# Editing an antibody against a bacterial FYVE-type domain protein

Target, a bacterial FYVE-type domain-containing protein: MNENYKSQCMFCGAQVGEISQRTEELVNKIYYCSKCMKNYCDQCSYEEQRDGELVQLCLRCDSRLNKIDEL

Starting antibody Fv: VH: QVQLVQSGAEVKKPGASVKVSCKASGYTFTKKLMNWVRQAPGQGLEWMGWIFAKVDMTNYAQKVQGRVTMTADTSTSTAYMDLRSLRSDDTAVYYCARERDGDEDDDDYGKMVWGQGTTVTVSS VL: DIVMTQTPLSLSVTPGQPASISCKSSQSLVLSNGNNDLYWYLQKPGQPPQLLIYEASNRASGVPDRFSGSGSGTDFTLKISRVEAEDVGIYYCMQDYLEPYTFGQGTKVEIK

The two are predicted to dock like this:
Amino acid sequence: MNENYKSQCMFCGAQVGEISQRTEELVNKIYYCSKCMKNYCDQCSYEEQRDGELVQLCLRCDSRLNKIDEL
Amino acid sequence: QVQLVQSGAEVKKPGASVKVSCKASGYTFTKKLMNWVRQAPGQGLEWMGWIFAKVDMTNYAQKVQGRVTMTADTSTSTAYMDLRSLRSDDTAVYYCARERDGDEDDDDYGKMVWGQGTTVTVSS
Amino acid sequence: DIVMTQTPLSLSVTPGQPASISCKSSQSLVLSNGNNDLYWYLQKPGQPPQLLIYEASNRASGVPDRFSGSGSGTDFTLKISRVEAEDVGIYYCMQDYLEPYTFGQGTKVEIK
């Protein structure tokens, strides 16, 4: 199945292994935001320490993201 | 009450720059994207980009890439849009717009909140 | 870019009569939960846009029930059951599914 082609970042459009047009950096990971119902890549999200753990966060809703794809 | 208050109207000559400010209140400024959208006279709305002030992250529409810089001052909760090398077709009303809330329990769910607009006129 | 196409671009309506505006997107706006990332705005003369409908079919707070949104996927409709003088302005659909965020061309609604 071609499910890997559906894991694109909803900000920059890139999939894992592609260059983000927004940052010109390689996309290493795709995350899912369950509040936005959208995928965001590591270039279009941010990290923060929460409860002693480094977590990836959604730019829109500040929710923890769940990794769904990576190199 | 969320409010976005923009700086006043500007008249510029071609080749100049303009910097529009957008002072935010009524929410945590660093937690929401600030969008910029413009509207030329008698035309539709055109998204220009956003800034996420918490980590100073920006995204620009391709049409204005290279001529625009979006910045933010978190100590004053103010976003800025600087458009350089102005042309007559940059004449427009410029809006800041706070990103919609993704939390369904919020009164602002689904709602992009707009500033009052700043008219920029570029004429020789 | 997702292209948003509105029809008609202009409506002249007798007060109290219905109006209907179509918006078509160049690709599906369906989110993983089945909702559509499609929004309707009204821009009254001299004002910034104001939200009418979020996620294709939900009225924003304070919006009269004469406004309704419908549609899914690529085809969306805004209906006004009885147009009133205060409804004059330009109506835009907007997709918030994939950047760049894009708007339809606008539909100007006037009173005859």

The site spans the target's strand residues Tyr32, Met37, Lys38, Tyr46 and Glu48, and loop residues including Met10, Phe11, Arg22, Leu59 and Arg60. Antibody residues are marked HC (heavy chain) or LC (light chain), numbered sequentially along each chain; unmarked residues are the target's.

All structures and effects here come from computational prediction, not measurement. Each variant is compared with the working design, initially the starting antibody, and its edits are kept only if it is expected to help.

## HC Asn59Glu + LC Ser32Val + LC Asn33Ile

HC Asn59 lies against Arg22, LC Ser32 hydrogen-bonds to Tyr32, and LC Asn33 touches Met37. What do an acid and two branched hydrocarbons do here?

They are expected to hurt. All three keep their partners, but the Tyr32 hydrogen bond disappears, as does LC Glu99's backbone bond to Met10. Nonpolar contact may not repay those losses.

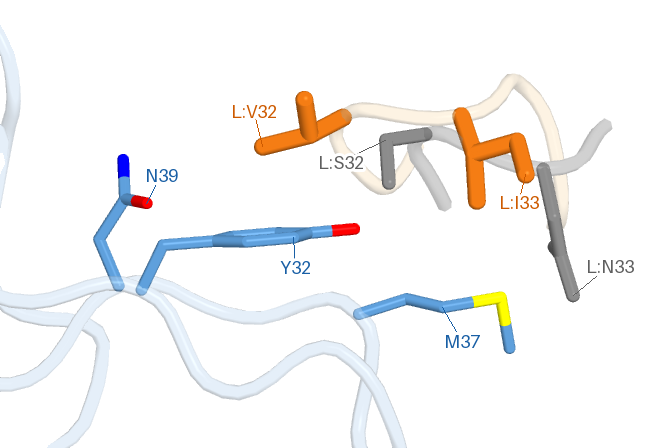
LC Ser32Val and LC Asn33Ile beside Tyr32 and Met37, with old side chains gray, new ones orange and target residues blue. Each close-up shows one of several predicted models, with close polar atoms joined by dashes; the description keeps to bonds found in a majority of the models.

## HC Leu33Asn + HC Thr58Ile + LC Ser32Pro

HC Leu33 rests on Phe11, HC Thr58's backbone bonds to Arg22, and LC Ser32 bonds to Tyr32. How do these replacements fare?

The variant is expected to hurt badly. HC Asn33 and HC Ile58 only graze the target, while LC Pro32 meets Met10 instead. Losing hydrophobic packing and several hydrogen bonds together probably explains it.

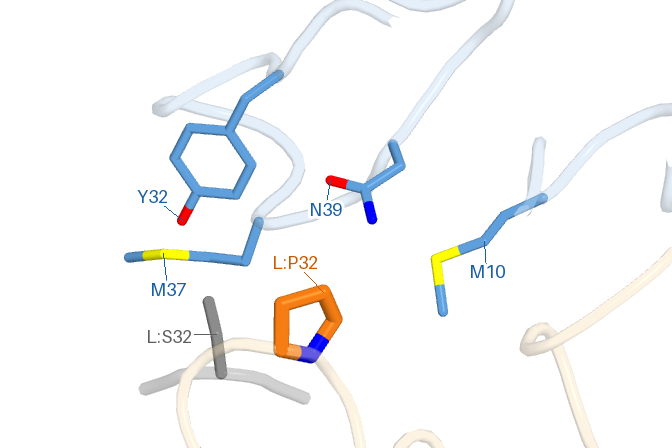
LC Ser32Pro near Met10 and Tyr32.

## HC Phe52Asn + HC Val55Phe

HC Phe52 covers Tyr46 and Leu59, and HC Val55 touches Tyr46. What if the ring moves to position 55?

Moving it is expected to hurt. HC Phe55 takes over both partners and HC Asn52 bonds to Leu59's backbone, but HC Lys54 loses Tyr46 and Glu48. The relocated ring may displace this neighbor.

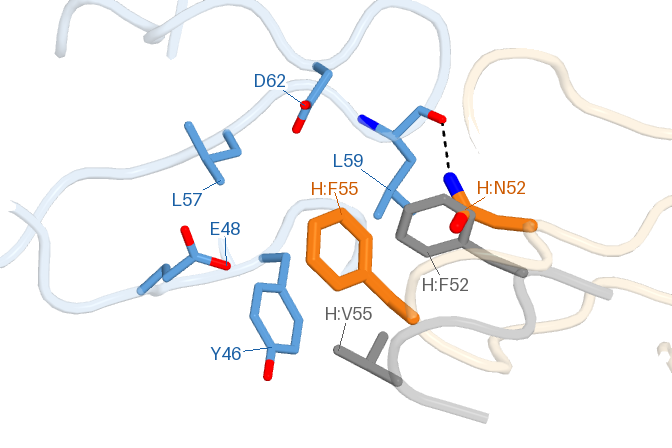
HC Phe52Asn and HC Val55Phe with Tyr46, Glu48 and Leu59.

## HC Leu33Tyr + LC Tyr97Arg + LC Leu98Tyr

HC Leu33 contacts Phe11, while LC Tyr97 and LC Leu98 both contact Met10. What follows from two new tyrosines and an arginine?

The set is expected to hurt. HC Tyr33 adds Leu59 and a hydrogen bond to Arg60, and LC Tyr98 keeps Met10. However, LC Arg97 makes little contact, and its charge may suit nearby Lys38 poorly.

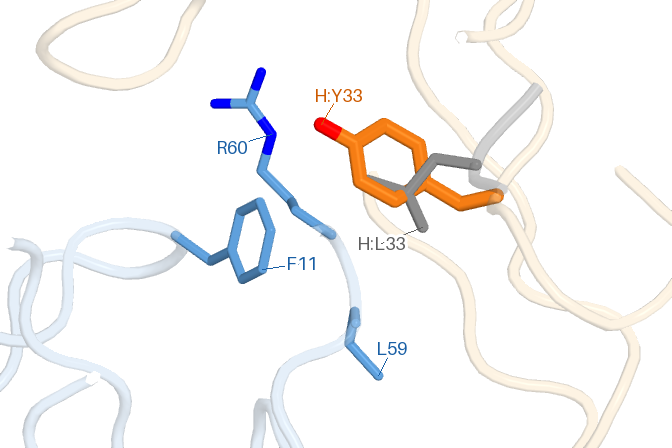
HC Leu33Tyr with Phe11, Leu59 and Arg60.

## HC Met57Gln + LC Asn33Arg

HC Met57 lies across Arg22 and Leu59, and LC Asn33 meets Met37. How do glutamine and arginine compare?

They are expected to hurt. LC Arg33 still touches Met37, while HC Gln57 hydrogen-bonds to Arg22 but leaves Leu59. That leucine may need a nonpolar partner.

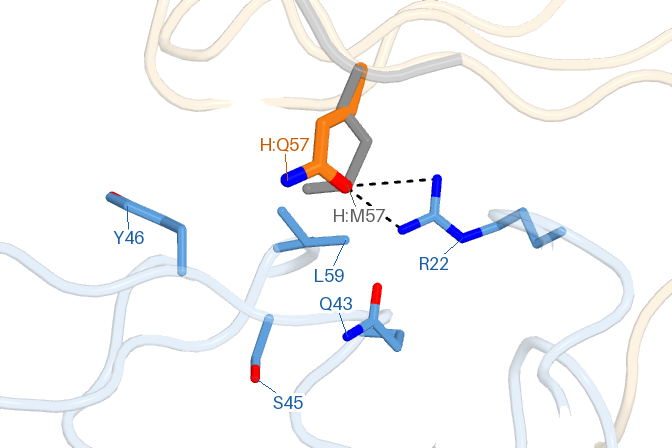
HC Met57Gln near Arg22 and Leu59.

## HC Glu99Asp + HC Gly102Lys + LC Asp37Glu

HC Glu99 forms a salt bridge with Arg60, as LC Asp37 does with Lys38; HC Gly102 only brushes Lys35 and Cys61. What comes of resizing the acids and adding lysine?

This is expected to help, and all three edits enter the working design. HC Asp99 keeps its bridge, LC Glu37 lies against Lys38, and LC Asp96 gains a bridge to that lysine. HC Lys102 reaches Cys36, Arg60 and Cys61, so added packing may outweigh its repulsion from Arg60.

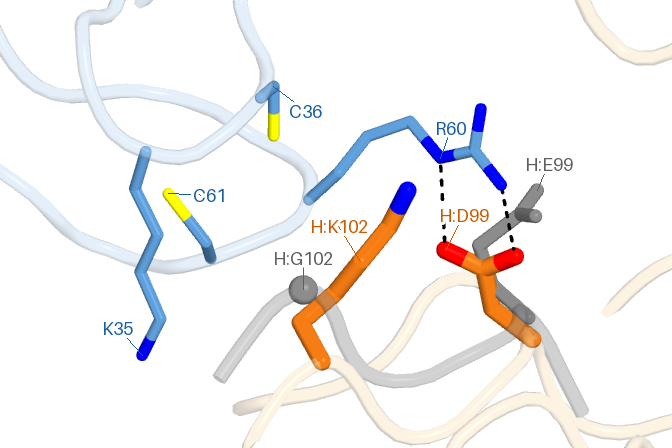
HC Gly102Lys and HC Glu99Asp with Cys36, Arg60 and Cys61.

## HC Leu33Phe + HC Phe52Tyr

HC Leu33 now touches Arg60, and HC Phe52 covers Tyr46 and Leu59. What does enlarging both do?

It is expected to hurt considerably. HC Phe33 gains Phe11 and Leu59, and HC Tyr52 bonds to Asp62 but leaves Tyr46. HC Trp50, HC Met57 and HC Lys102 each lose a partner, suggesting crowding.

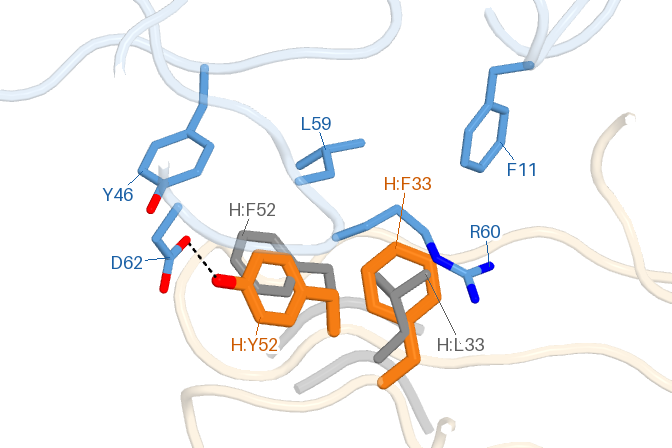
HC Leu33Phe and HC Phe52Tyr among Phe11, Tyr46, Leu59 and Asp62.

## HC Lys54His + HC Asn59Lys + LC Tyr97Phe

HC Lys54 touches Tyr46 and bridges to Glu48, HC Asn59 meets Arg22, and LC Tyr97 meets Met10. Do these swaps matter?

Little change is expected, and the working design stays. HC His54 keeps Tyr46 and hydrogen-bonds to Glu48, HC Lys59 bonds to Phe11's backbone, and LC Phe97 loosens from Met10. Gains and losses may cancel.

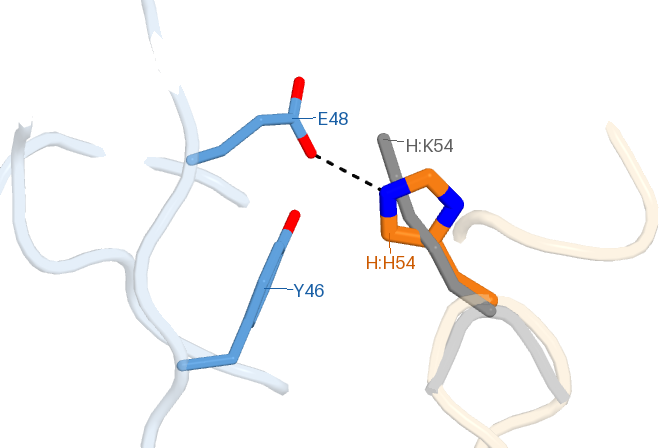
HC Lys54His beside Tyr46 and Glu48.

## HC Lys54Tyr + LC Leu98Phe + LC Glu99Gly

HC Lys54 engages Tyr46 and Glu48, and LC Leu98 touches Met10. LC Glu99 rests on Phe11 and bonds backbone to backbone with Met10. What about two rings and a glycine?

Together they are expected to help, and the working design takes all three. HC Tyr54 lies against both partners and hydrogen-bonds to Glu48, while LC Phe98 spreads over Gln8, Met10 and Gly13. LC Gly99 keeps the backbone bond, which needs no side chain. Broader ring packing is a plausible cause.

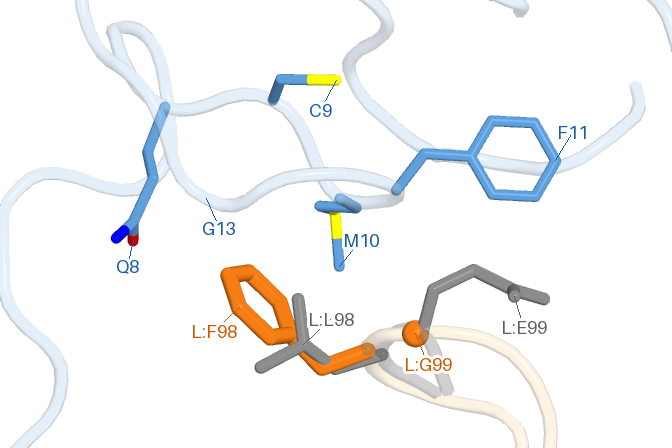
LC Leu98Phe and LC Glu99Gly with Gln8, Met10, Phe11 and Gly13.

## HC Phe52His + HC Asp56Thr + LC Tyr97Phe

HC Phe52 covers Tyr46 and Leu59, HC Asp56 has no stable partner, and LC Tyr97 touches Met10. How does this trio fare?

It is expected to make essentially no difference and is not kept. HC His52 retains only Leu59, HC Thr56 remains unengaged, and LC Phe97 shifts to Tyr5. The new ring contact may offset those lost.

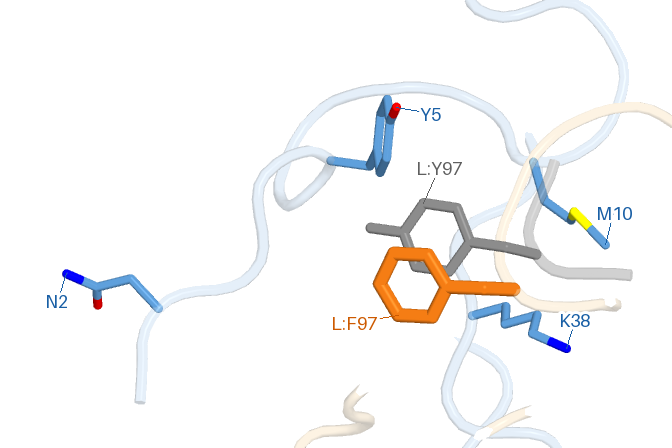
LC Tyr97Phe near Tyr5 and Met10.

## HC Leu33Val + HC Asn59Trp + LC Tyr97Glu

HC Leu33 now touches Phe11 and Arg60, HC Asn59 meets Arg22, and LC Tyr97 meets Met10. What happens when the bulk is redistributed?

The change is expected to hurt. HC Trp59 adds Phe11, but HC Val33 and LC Glu97 hardly reach the target. One larger ring apparently cannot make up for two loosened positions.

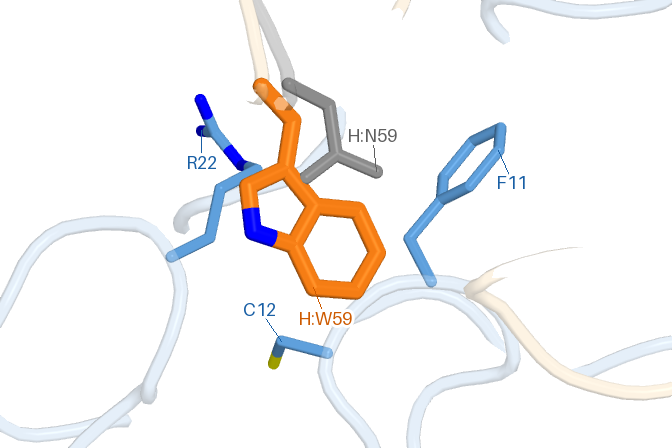
HC Asn59Trp with Phe11 and Arg22.

## HC Asp99Tyr + LC Leu31Tyr

HC Asp99 bridges to Arg60, and LC Leu31 rests on Lys38. How does tyrosine serve at both?

The pair is expected to hurt. LC Tyr31 adds Met37 and a bond to Asn39's backbone, while HC Tyr99 touches Arg60 without balancing its charge. The missing salt bridge is a likely cost.

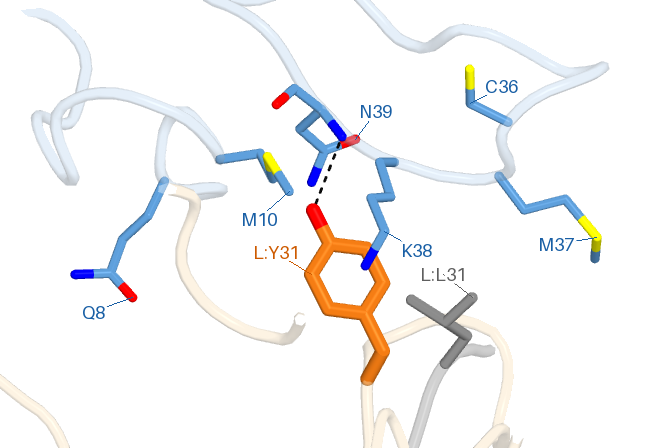
LC Leu31Tyr with Met37, Lys38 and Asn39.

## HC Tyr54Asn + LC Leu31Lys + LC Tyr97Lys

HC Tyr54 engages Tyr46 and Glu48, LC Leu31 touches Lys38, and LC Tyr97 touches Met10. What do polar replacements bring?

They are expected to hurt. HC Asn54 bonds to Tyr46 but loses Glu48, LC Lys31 moves to Met37, and LC Lys97 meets Lys38, which loses its bridge to LC Asp96. Reduced ring packing and extra positive charge may both contribute.

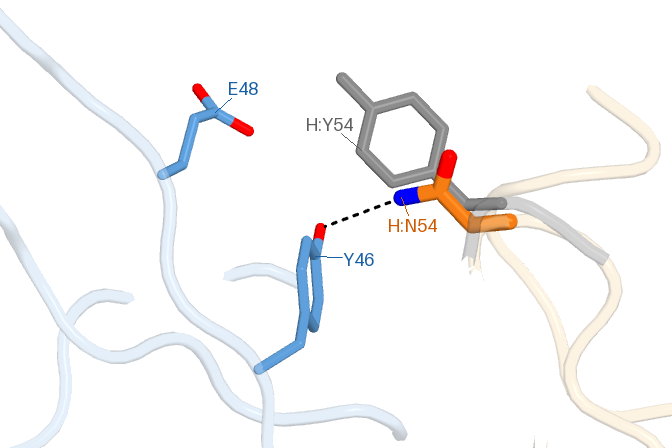
HC Tyr54Asn beside Tyr46 and Glu48.

## HC Arg100Ser + LC Tyr97Phe

HC Arg100 sits near the like-charged Arg60, and LC Tyr97 touches Met10. What does trimming both do?

It is expected to help, and both edits join the working design. HC Ser100 hydrogen-bonds to Arg60, while LC Phe97 contacts Tyr5 and Lys38, bonding to the latter through its backbone. LC Tyr97Phe appeared earlier in neutral variants, so relieved repulsion may matter more, though neither edit is tested alone.

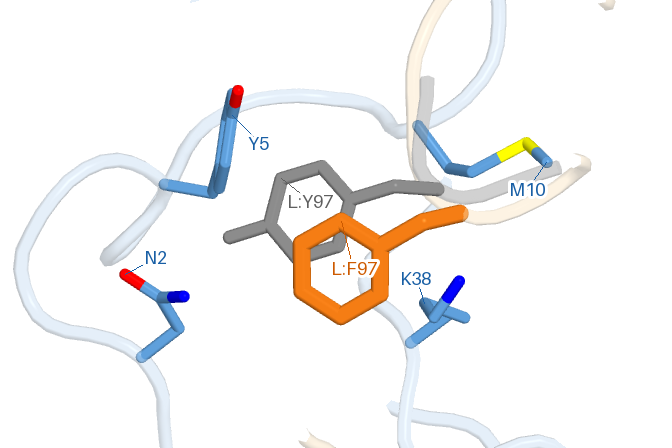
LC Tyr97Phe with Tyr5, Met10 and Lys38.

## HC Lys31Phe + LC Asn33Val + LC Phe97Ser

HC Lys31 bridges to Asp62 near Arg50, LC Asn33 meets Met37, and LC Phe97 engages Tyr5 and Lys38. What is the effect of these exchanges?

They are expected to hurt a great deal. LC Val33 keeps Met37, but HC Phe31 and LC Ser97 make only glancing contact. The lost salt bridge and ring packing probably both count.

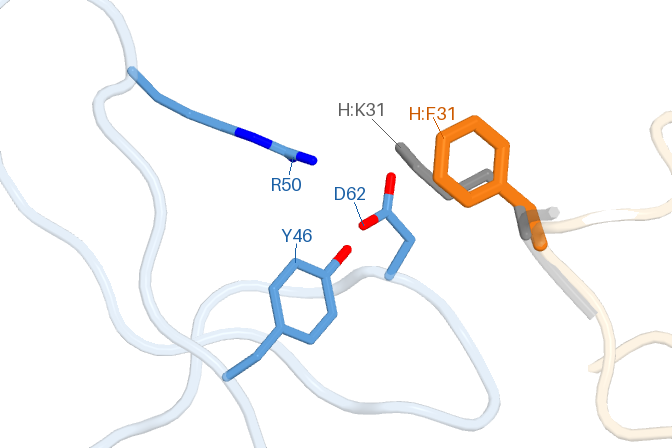
HC Lys31Phe near Tyr46, Arg50 and Asp62.

## LC Ser28Arg + LC Asp96Tyr + LC Phe98Tyr

LC Ser28 grazes Asn2, LC Asp96 bridges to Arg60, and LC Phe98 covers Tyr5, Gln8, Met10 and Gly13. How do larger side chains fare?

These are expected to hurt. LC Arg28 finds no stable partner, LC Tyr96 touches Arg60 without a bridge, and LC Tyr98 loses Tyr5 and Gln8. Again, Arg60 seems to prefer an acid.

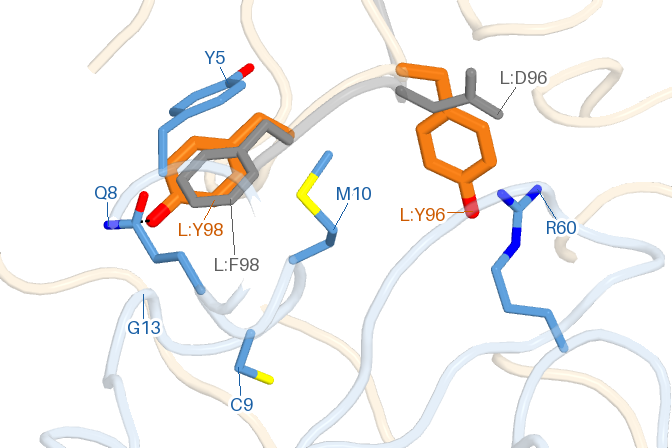
LC Asp96Tyr and LC Phe98Tyr with Tyr5, Gln8, Met10 and Arg60.

## HC Tyr54Lys + LC Ser32Phe

HC Tyr54 engages Tyr46 and Glu48, while LC Ser32 now only brushes Tyr32 and Met37. What if lysine returns and the serine becomes a ring?

The combination is expected to hurt. LC Phe32 meets Tyr32, and HC Lys54 bridges to Glu48 but sits near Arg50; HC Lys31 loses Asp62. An uncharged ring may better suit the mixed charges around HC position 54.

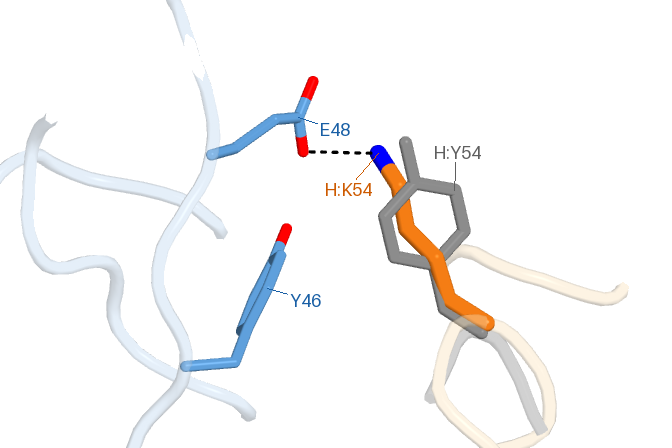
HC Tyr54Lys beside Tyr46 and Glu48.

## HC Ser100Arg + LC Leu31His + LC Phe98Ile

HC Ser100 bonds to Arg60, LC Leu31 touches Met37 and Lys38, and LC Phe98 covers the patch around Met10. What do these edits do?

They are expected to hurt severely. HC Arg100 sits near both Lys38 and Arg60, LC His31 shifts to Tyr32 and Asn39, and LC Ile98 keeps only Gln8. Repulsion probably compounds the lost packing.

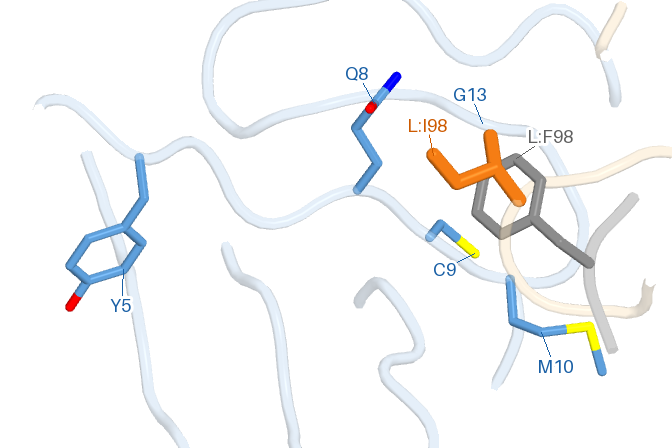
LC Phe98Ile with Tyr5, Gln8, Met10 and Gly13.

## The resulting design

The best design overall comes from the HC Arg100Ser + LC Tyr97Phe variant: VH: QVQLVQSGAEVKKPGASVKVSCKASGYTFTKKLMNWVRQAPGQGLEWMGWIFAYVDMTNYAQKVQGRVTMTADTSTSTAYMDLRSLRSDDTAVYYCARDSDKDEDDDDYGKMVWGQGTTVTVSS VL: DIVMTQTPLSLSVTPGQPASISCKSSQSLVLSNGNNELYWYLQKPGQPPQLLIYEASNRASGVPDRFSGSGSGTDFTLKISRVEAEDVGIYYCMQDFFGPYTFGQGTKVEIK

It also carries HC Lys54Tyr, HC Glu99Asp, HC Gly102Lys, LC Asp37Glu, LC Leu98Phe and LC Glu99Gly. It is predicted to be far better than the start, with a confidently modelled interface.

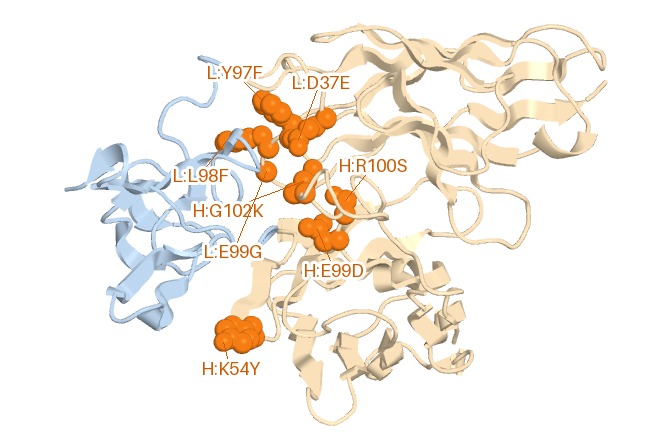
The final complex, with the target pale blue, the antibody pale orange and changed side chains as orange spheres.

## What this target wants

Because the edits came in groups, preferences at single positions are inferences.

Around Arg60 and Lys38, the predictions favor acids at HC 99, LC 96 and LC 37, and a small polar residue at HC 100. Lysine is accommodated at HC 102, where it packs against the target, and at HC 31, where it pairs with Asp62.

They favor phenylalanines at LC 97 and LC 98 for the surface spanning Tyr5, Met10 and Lys38, while glycine suffices at LC 99. Tyrosine at HC 54 suits Tyr46 and Glu48. HC Leu33, HC Trp50, HC Phe52, HC Val55 and HC Met57 supply nonpolar cover for Phe11, Tyr46 and Leu59, as LC Leu31 does for Met37 and Lys38.

The predictions argue against arginine at HC 100, trading Arg60's acidic partners for rings, and putting small or charged residues at LC 97. Every variant that replaces HC Leu33, LC Leu31, LC Ser32 or LC Asn33 is also expected to hurt, even when it adds contacts.